# Side-chain swaps in a minibinder against PqqA binding protein

The surface that the binder covered on PqqA binding protein mixed nonpolar patches with charged groups. One stretch ran from a helix through a short loop into another helix, presenting phenylalanine, proline and methionine among acidic side chains. Beside it lay an isoleucine with acidic neighbours, and a segment near the N-terminus where arginines gave way to nonpolar residues.

Target sequence: MRCALVPARRALLCLCVAGHDPAGRLRAGNRRVTTESAVPAFRRGAKFRFDAVRDAWVLLAPEKLFMPDEIAVEILKLIDGTRSIDAIVDDLAARFEAPRDMIATDVVAALEDLATRGTLTLAEPS

Starting binder, a helical design of 78 residues: MPPEMLINEIEGLLDDMRRRAPDKHRELMDRAREVRRLLRRGERRAFREEYRQFLYDFRDFFNEYRRRYRGDDDAANQ

Structure prediction before any mutation:
């Protein structure tokens, strides 16, 4: 008997993913370490939008739909392809009145996870 | 209210941890309640102090909890 996934559980892209490998380990290439100068951008084929039927924000990918939690939604709203992680962290830390180092750790972890899932890129400035 | 949004999210995560860590769940839920009270009463200095400590203590607990129980919860929740 397979237990069905519980849709009511939140998708955890929140600041509490700090248990992610703190060193930001290398995958197979040169993009091991995400610095705050990186600029996130949604990949082609990924869409972050409000879904009126679900009455919720969704992140659509070619073969999957992700339902981010409220905090993840606020991170994703700041992704415009030009704003650096540094700017995103500053904005969120101010709005949530939370320690910047906590926000930075969680934002980087959340964005790295989404990049691993193929929904966005983390480009270093040239 | 963005701080209240974050407190709400943390309370939801704490509820998922009640069965395996009931004492820590009770402690942190009580602290979340106090932080929310300080925020709503406008006690800004006390709120900032309690909120900051609560966030760091929750992070430390959450990281330890995930290390201990990662496989079971991830499988059930995907």
């Amino acid at each position: 008997m397979r237990c069905a996934l519980v849709p009511a559980r939140r998708a955890l892209l929140c600041l509490c993913v700090a248990g992610h490998d703190p060193a930001g380990r290398l995958r197979a290439g040169n993009r091991r370490v995400t610095t705050e100068s990186a600029v996130p951008a949604f990949r082609r084929g990924a869409k972050f939008r409000f879904d009126a039927v679900r009455d919720a924000w969704v992140l659509l990918a070619p073969e999957k739909l992700f339902m981010p939690d409220e905090i993840a939604v606020e991170i994703l709203k700041l992704i415009d392809g030009t704003r650096s992680i540094d700017a995103i962290v500053d904005d969120l830390a101010a709005r949530f009145e939370a320690p910047r180092d906590m926000i930075a750790t969680d934002v980087v972890a959340a964005l790295e996870d989404l990049a691993t899932r193929g929904t966005l890129t983390l480009a270093e400035p040239s | 209210m963005p701080p209240e949004m974050l407190i709400n999210e943390i309370e939801g995560l704490l509820d998922d941890m009640r069965r395996r860590a009931p004492d820590k769940h009770r402690e942190l839920m009580d602290r979340a309640r106090e932080v929310r009270r300080l925020l709503r009463r406008g006690e800004r200095r006390a709120f900032r102090e309690e909120y900051r400590q609560f966030l760091y203590d929750f992070r430390d607990f959450f990281n330890e909890y995930r290390r201990r129980y990662r496989g079971d919860d991830d499988a059930a929740n995907q």

All structures and binding outcomes described here were computed, and none was measured.

In the starting model, binder helix 1 lay against target Glu70, Ile71, Arg95 and Phe96, and formed salt bridges with target Arg9 and Arg10. Binder helix 3 followed the target from Phe96 to Met102 and reached its Cys16 and Ala18. A script chose the swaps. Each trial was built on and compared with the template, meaning the best design up to that point.

## Trial 1: I10L and Y56K

Binder Ile10, in helix 1, had no lasting target contact, while Tyr56, in helix 3, rested on target Pro99 and Met102 and hydrogen-bonded to Asp101. With I10L and Y56K, the binder ranked far below the template in predicted binding. The variant could not be placed reliably on the target. Lysine may have been a poor substitute for the ring, but the effects of the two swaps could not be separated.

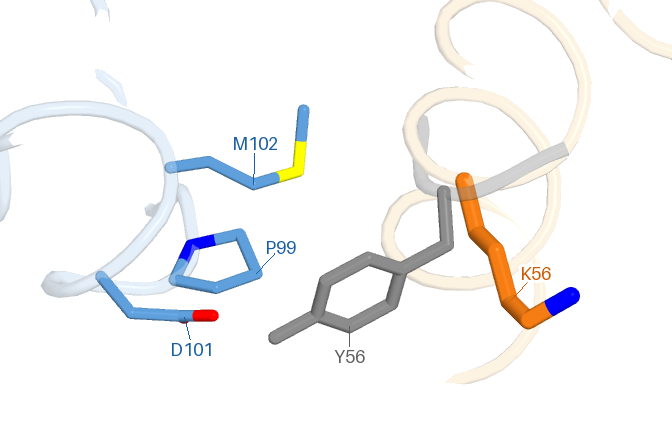
Y56K laid onto the template's pose near target Pro99, Asp101 and Met102, with the old side chain gray, the new one orange and target residues blue. Throughout, dashed lines are the polar contacts of just the one model drawn; the description keeps to bonds found in a majority of the models.

## Trial 2: N63D

Binder Asn63, in helix 3, lay against target Ala18. When N63D was made, predicted binding fell sharply, and no dependable pose emerged. Aspartate is nearly the same shape as asparagine, so the added negative charge was the likely problem, perhaps because it is costly to shield from water beside a nonpolar patch.

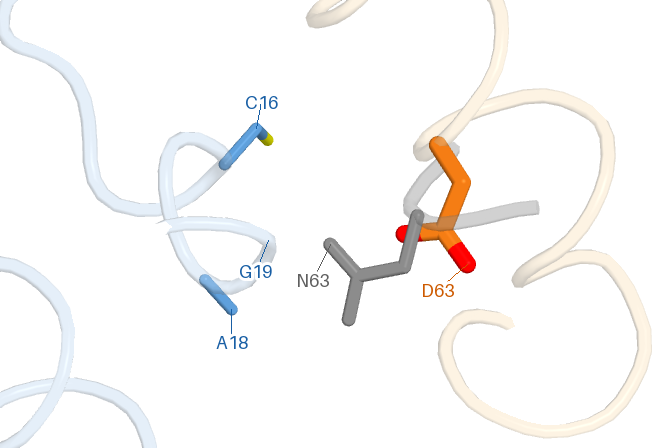
N63D laid onto the template's pose, with target Cys16, Ala18 and Gly19.

## Trial 3: R52H

Binder Arg52, in helix 3, packed against target Pro99. The R52H variant was predicted to be a stronger binder than the template. His52 kept the proline contact and added a hydrogen bond to the backbone of target Glu97, while binder Leu13 gained contact with target Arg10. The compact ring probably suited this loop because it could pack and present a polar atom at short range. R52H was carried forward.

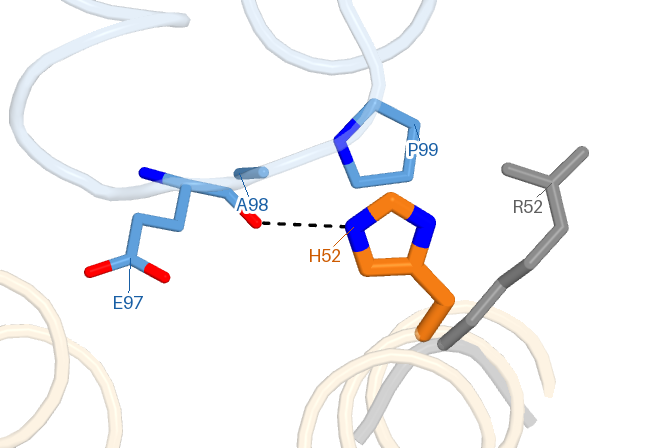
R52H beside target Glu97, Ala98 and Pro99.

## Trial 4: P3Y

Binder Pro3, near the start of helix 1, sat against target Phe96 and Glu97. With P3Y, the binder's predicted rank dropped far below that of the template. Its placement was too uncertain to assign new contacts. Proline is compact and fits well in the first turn of a helix, so tyrosine may have loosened that turn or crowded the site.

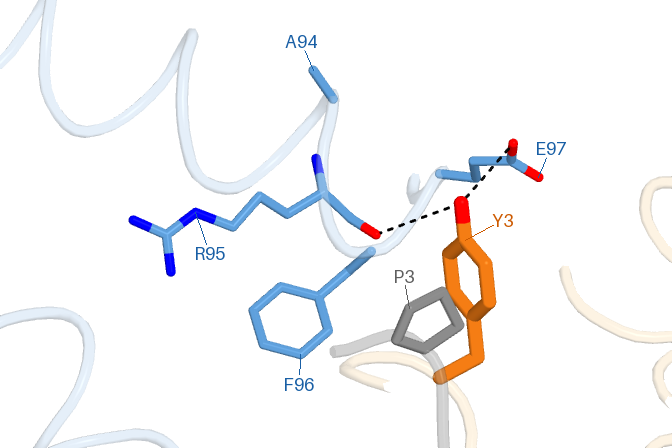
P3Y with target Ala94, Arg95, Phe96 and Glu97.

## Trial 5: P3Q and Y56R

These swaps replaced binder Pro3, which touched target Phe96 and Glu97, and binder Tyr56, which engaged target Pro99, Asp101 and Met102. Making both lowered computed binding greatly and left no trustworthy pose. Arginine could in principle pair with target Asp101, but it lacks tyrosine's aromatic ring. Either swap, or both, could have caused the loss.

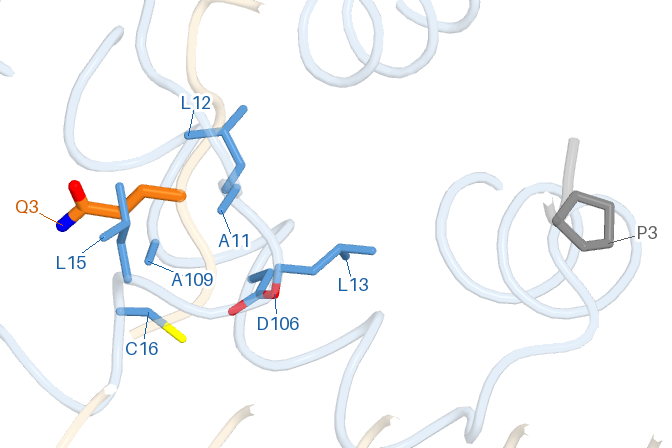
P3Q laid onto the template's pose, with target residues including Ala11, Leu12, Leu15 and Asp106.

## Trial 6: E9L and F58Y

Binder Glu9, in helix 1, touched target Ile71 and sat close to the like charge of target Asp69. Binder Phe58, in helix 3, had no persistent contact in this template. The E9L and F58Y variant was about equal to the template in predicted binding, and was not kept.

The pose shifted, with Leu9 still on target Ile71 and Tyr58 finding no regular partner. Removing the charge repulsion apparently was not enough, although F58Y could have masked a benefit.

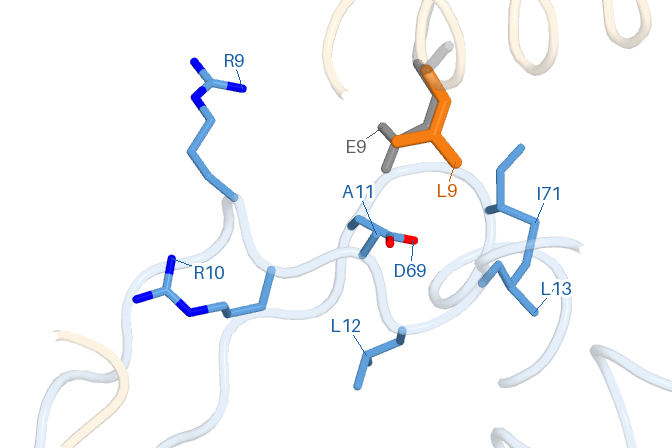
E9L among target residues including Arg10, Leu13, Asp69 and Ile71.

## Trial 7: P3N and E9N

Both swaps put asparagine into binder helix 1, where Pro3 had met target Phe96 and Glu97 and binder Glu9 had met target Ile71. With P3N and E9N, the modelled binder ranked far beneath the template. No binding arrangement could be assigned with confidence. Losing the proline was a plausible cause given trial 4, but E9N was not tested alone.

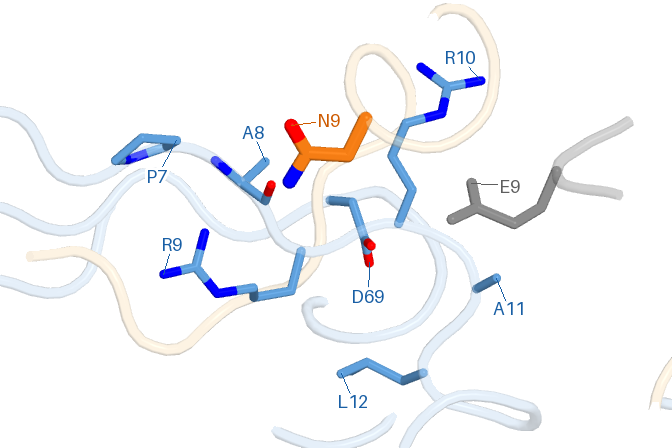
E9N laid onto the template's pose, with target residues including Arg9, Arg10 and Asp69.

## Trial 8: Y56H and N63V

Binder Tyr56 covered target Pro99 and Met102 and bonded to Asp101, while binder Asn63 now touched target Val17. When Y56H and N63V were made, expected binding went down steeply, and the pose was unresolved. Histidine may have been too short to reproduce tyrosine's contacts, and branched valine is not an ideal helix residue. Their shares of the loss were unknown.

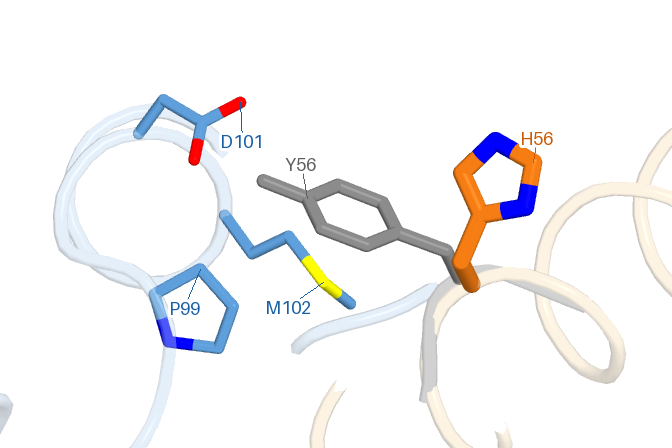
Y56H laid onto the template's pose beside target Pro99, Asp101 and Met102.

## Trial 9: L13A and R44L

Binder Leu13, in helix 1, leaned on target Arg10 and Ala11, and binder Arg44, in helix 3, formed a salt bridge with target Glu97. The L13A and R44L variant was predicted to be a much weaker binder than the template. It had no reliable placement. Alanine offers less packing surface and leucine cannot pair with a carboxylate, so the swaps may have loosened both helices' hold on the target.

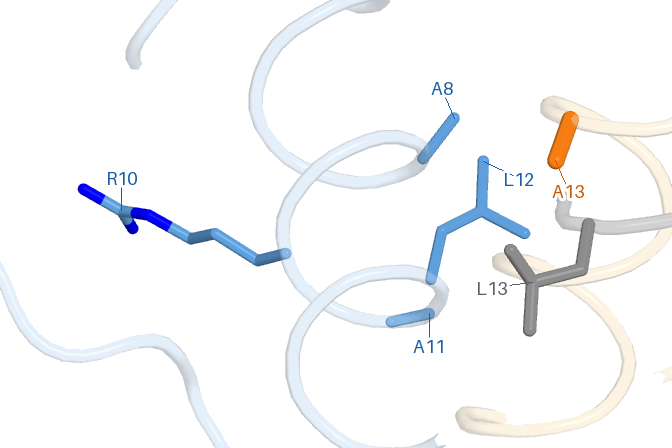
L13A with target Ala8, Arg10, Ala11 and Leu12.

## Trial 10: R59F

Binder Arg59, in helix 3, lay along target Met102. With R59F, the binder fell far below the template in the computed ranking. No credible pose was available to explain the result. Phenylalanine often packs well with methionine, so the loss suggested that arginine's flexibility or its charge, in an acidic part of the target, mattered here.

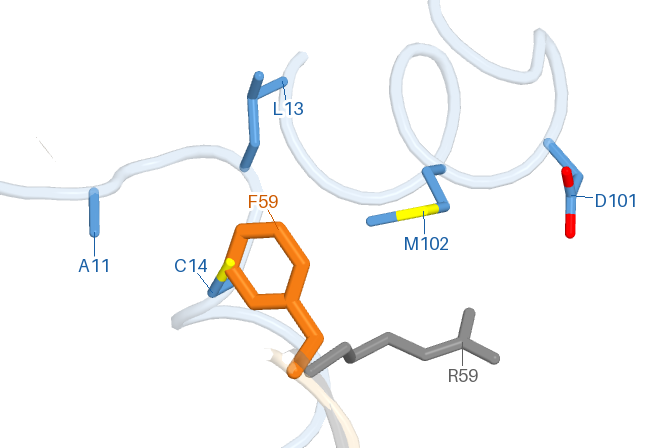
R59F laid onto the template's pose, with target residues including Cys14, Asp101 and Met102.

## Trial 11: Y56R and N63R

Arginine replaced both binder Tyr56, the partner of target Pro99, Asp101 and Met102, and binder Asn63, which touched target Val17. Making these swaps cut predicted binding severely, and the geometry of the complex became uncertain. Every variant lacking Tyr56 had fared badly, which pointed to a need for its ring and hydroxyl, although each had also carried a second swap.

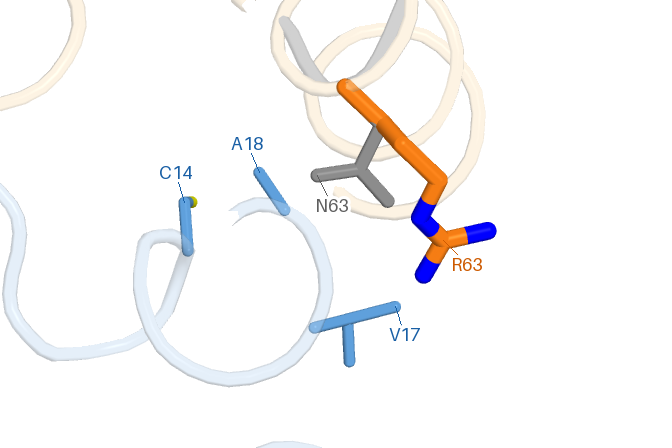
N63R laid onto the template's pose near target Cys14, Val17 and Ala18.

## Trial 12: R44P

This swap changed only binder Arg44, the salt-bridge partner of target Glu97. The R44P variant was a weaker binder than the template in the prediction. Pro44 made no sustained target contact. The missing charge pair was the simplest explanation, though proline may also have disturbed helix 3. The loss was smaller than in trial 9, where binder Leu13 had changed too.

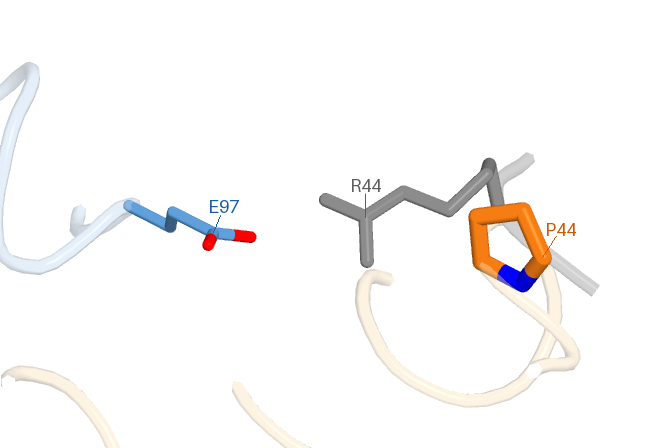
R44P with target Glu97.

## Trial 13: E9Y

Binder Glu9 still rested on target Ile71, close to the negative charge of target Asp69. With E9Y, the binder ranked above the template in predicted binding. Tyr9 hydrogen-bonded to target Asp69 and packed against Asp69, Glu70 and Ile71, although binder Pro3 lost its contact with target Phe96.

Tyrosine probably helped by turning a repulsion into a hydrogen bond while supplying a broad ring for packing. Neither leucine nor asparagine, each tried here alongside another swap, offered that combination. E9Y joined R52H in the template.

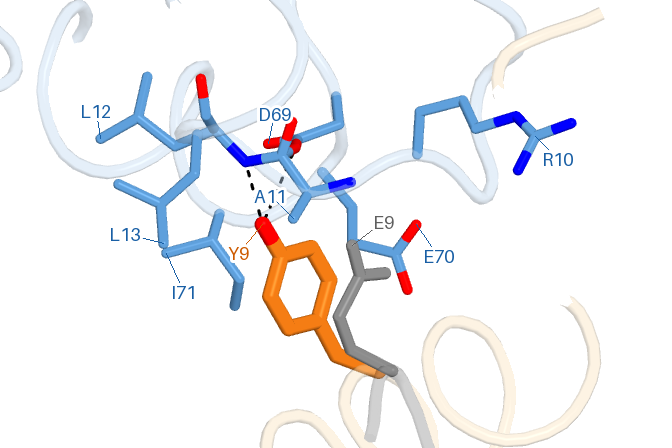
E9Y among target residues including Leu13, Asp69, Glu70 and Ile71.

## Trial 14: L28F

Binder Leu28, in helix 2, had no stable contact with the target. When L28F was made, predicted binding stayed about where it was. Phe28 did not engage the target either, which probably explained the indifference. Binder Tyr9 gained a hydrogen bond to the backbone of target Cys14 without a clear benefit, and the swap was not kept.

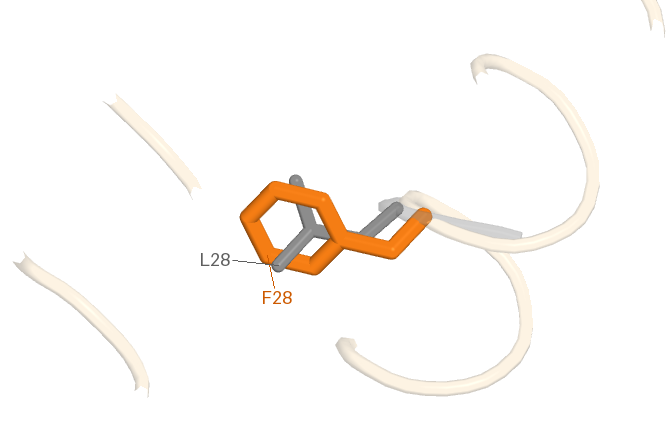
L28F, with no target residue near enough to be drawn.

## Trial 15: L13Y and R44N

In this template, binder Leu13 only grazed target Arg9, Arg10 and Cys14, while binder Arg44 still paired with target Glu97. The L13Y and R44N variant was computed to be a far weaker binder than the template. The pose moved, binder Tyr13 settled against the target's own Leu13, and binder Asn44 had no consistent partner. The lost salt bridge probably contributed, as in trial 12, and the bulkier tyrosine may have encouraged the shift.

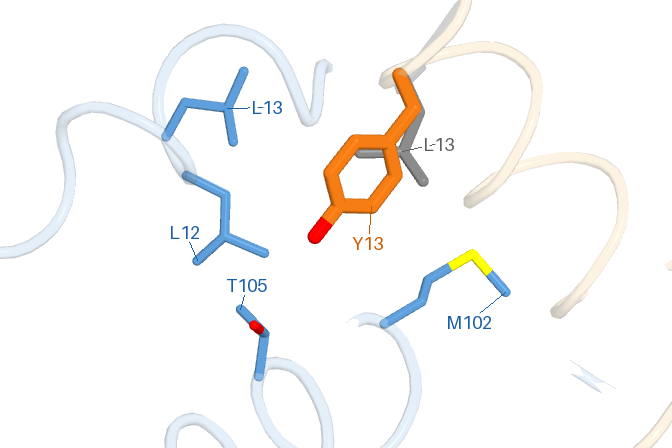
L13Y, with the old binder laid onto the new pose beside target Leu12, Leu13, Met102 and Thr105.

## Trial 16: M1S and D73F

Neither binder Met1, at the N-terminus, nor Asp73, in helix 4, made regular contact with the target. With M1S and D73F, the binder was predicted to rank above the template. Ser1 remained unengaged, but Phe73 packed against target Arg10 and Cys14. Binder Pro3 regained target Phe96, and binder Arg66 picked up target Ala18.

An aromatic ring can lie against both arginine and cysteine, so the contacts made D73F the likelier contributor, but no variant isolated it. Both swaps were carried forward.

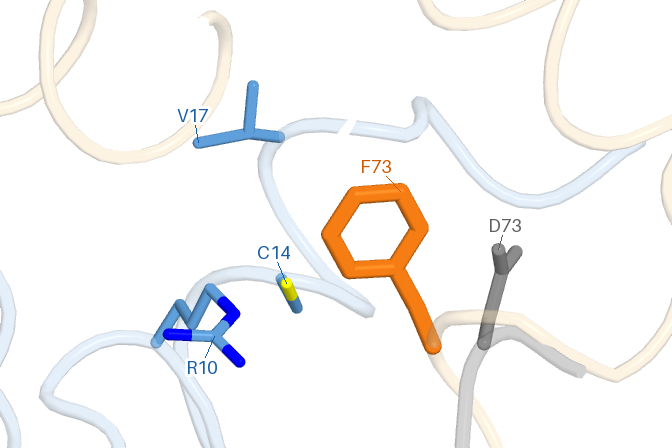
D73F beside target Arg10, Cys14 and Val17.

## Trial 17: P2M

Binder Pro2, at the start of helix 1, touched target Arg95 and Phe96. Making P2M left modelled binding essentially unchanged. The pose shifted, and Met2 kept both partners while reaching target Glu74. The extra reach may have been offset by the loss of proline's rigidity. The template kept Pro2.

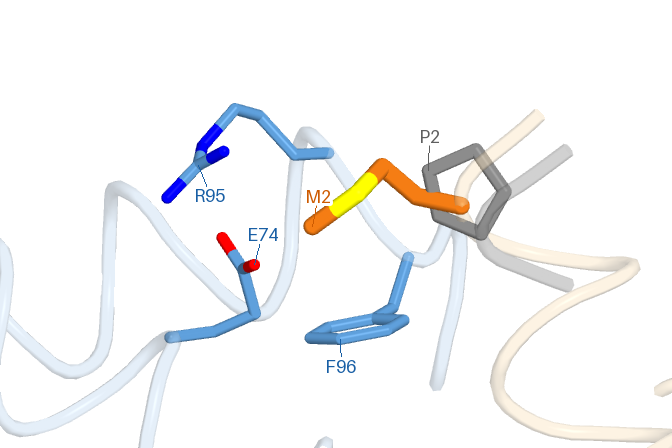
P2M with target Glu74, Arg95 and Phe96.

## Trial 18: N77S

Binder Asn77, in helix 4, just brushed target Arg117. The N77S variant was little different from the template in predicted binding. Ser77 held no contact, binder Phe62 lost target Val17, and binder Arg66 lost target Ala18. These contacts seemed to contribute little, and the template stayed as it was.

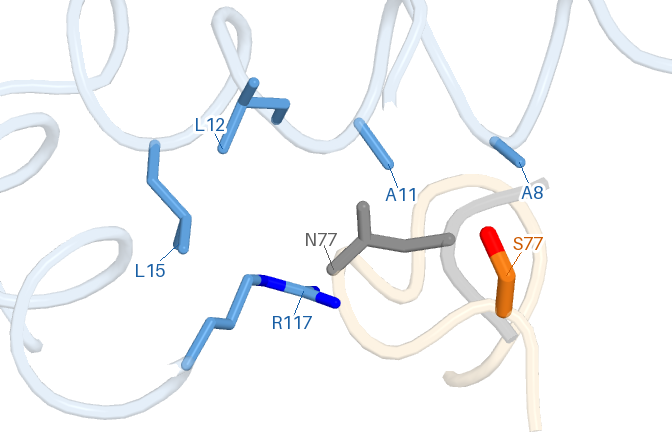
N77S among target residues including Leu12, Leu15 and Arg117.

## Trial 19: L6P

Binder Leu6, within helix 1, spanned target Ile71 and Phe96. With L6P, the binder ranked far below the template in expected binding. The pose changed and Pro6 retained only Phe96. Binder Pro3 lost target Phe96, binder Met5 lost target Ile71, and the salt bridge from binder Arg44 to target Glu97 disappeared. Proline lacks both leucine's reach and a backbone amide hydrogen, so it probably distorted the helix as well as reducing packing. The swap was not kept.

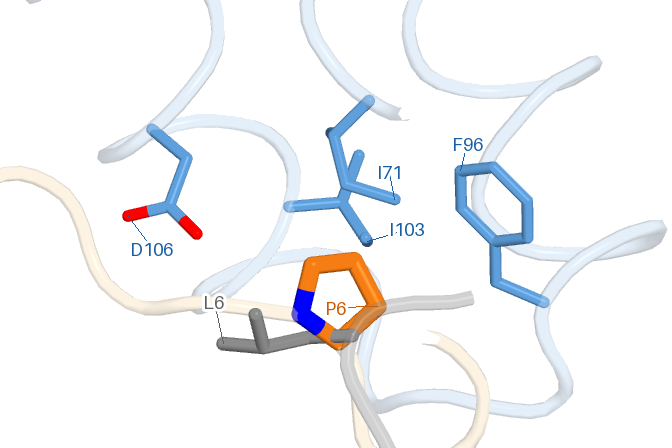
L6P, with the old binder laid onto the new pose near target Ile71, Phe96, Ile103 and Asp106.

## The design with M1S, E9Y, R52H and D73F

The best design overall was the template from trial 16. It ranked far above the starting binder in predicted binding, and its interface was modelled with confidence.

Final sequence: SPPEMLINYIEGLLDDMRRRAPDKHRELMDRAREVRRLLRRGERRAFREEYHQFLYDFRDFFNEYRRRYRGDFDAANQ

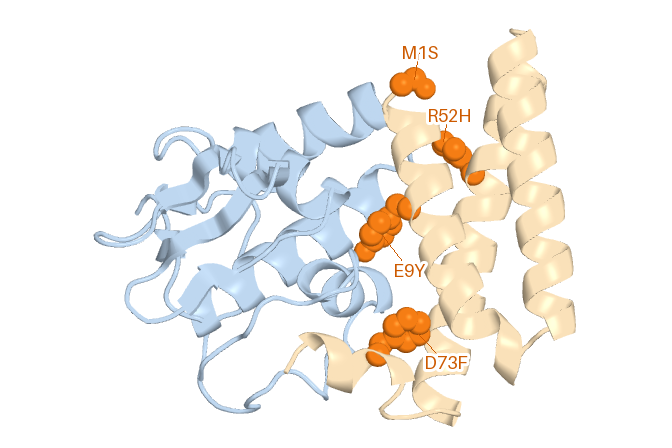
The whole final complex, with the target pale blue, the binder pale orange and the side chains changed by M1S, E9Y, R52H and D73F as orange spheres.

## What this target wants from a binder

On binder helix 1, the predictions favored nonpolar cover for target Ile71 and Phe96, supplied by Pro2, Pro3, Met5 and Leu6. Single swaps supported keeping the compact proline at 3 and the helix-forming leucine at 6, whereas position 2 tolerated methionine. At position 9 they favored tyrosine, whose ring packed against target Ile71 and whose hydroxyl could bond to target Asp69.

On binder helix 3, they favored a positive side chain at 44 to pair with target Glu97, and histidine at 52 to meet that residue's backbone and target Pro99. Tyrosine at 56 appeared to suit target Pro99, Asp101 and Met102, though the evidence came only from paired swaps. Arginine was preferred to phenylalanine at 59, and neutral asparagine to aspartate at 63. Binder Tyr51 and Leu55 also lined the target's loop but were never varied. An aromatic side chain at binder position 73, favored together with M1S, extended the interface over target Arg10 and Cys14.

The predictions argued against proline at binder positions 6 and 44, bulky rings at 3 and 59, and negative charge at 63 or beside target Asp69. Added hydrophobic bulk was no general remedy: the favored designs placed rings where they could pack against the target, at positions 9 and 52 with a hydrogen bond as well.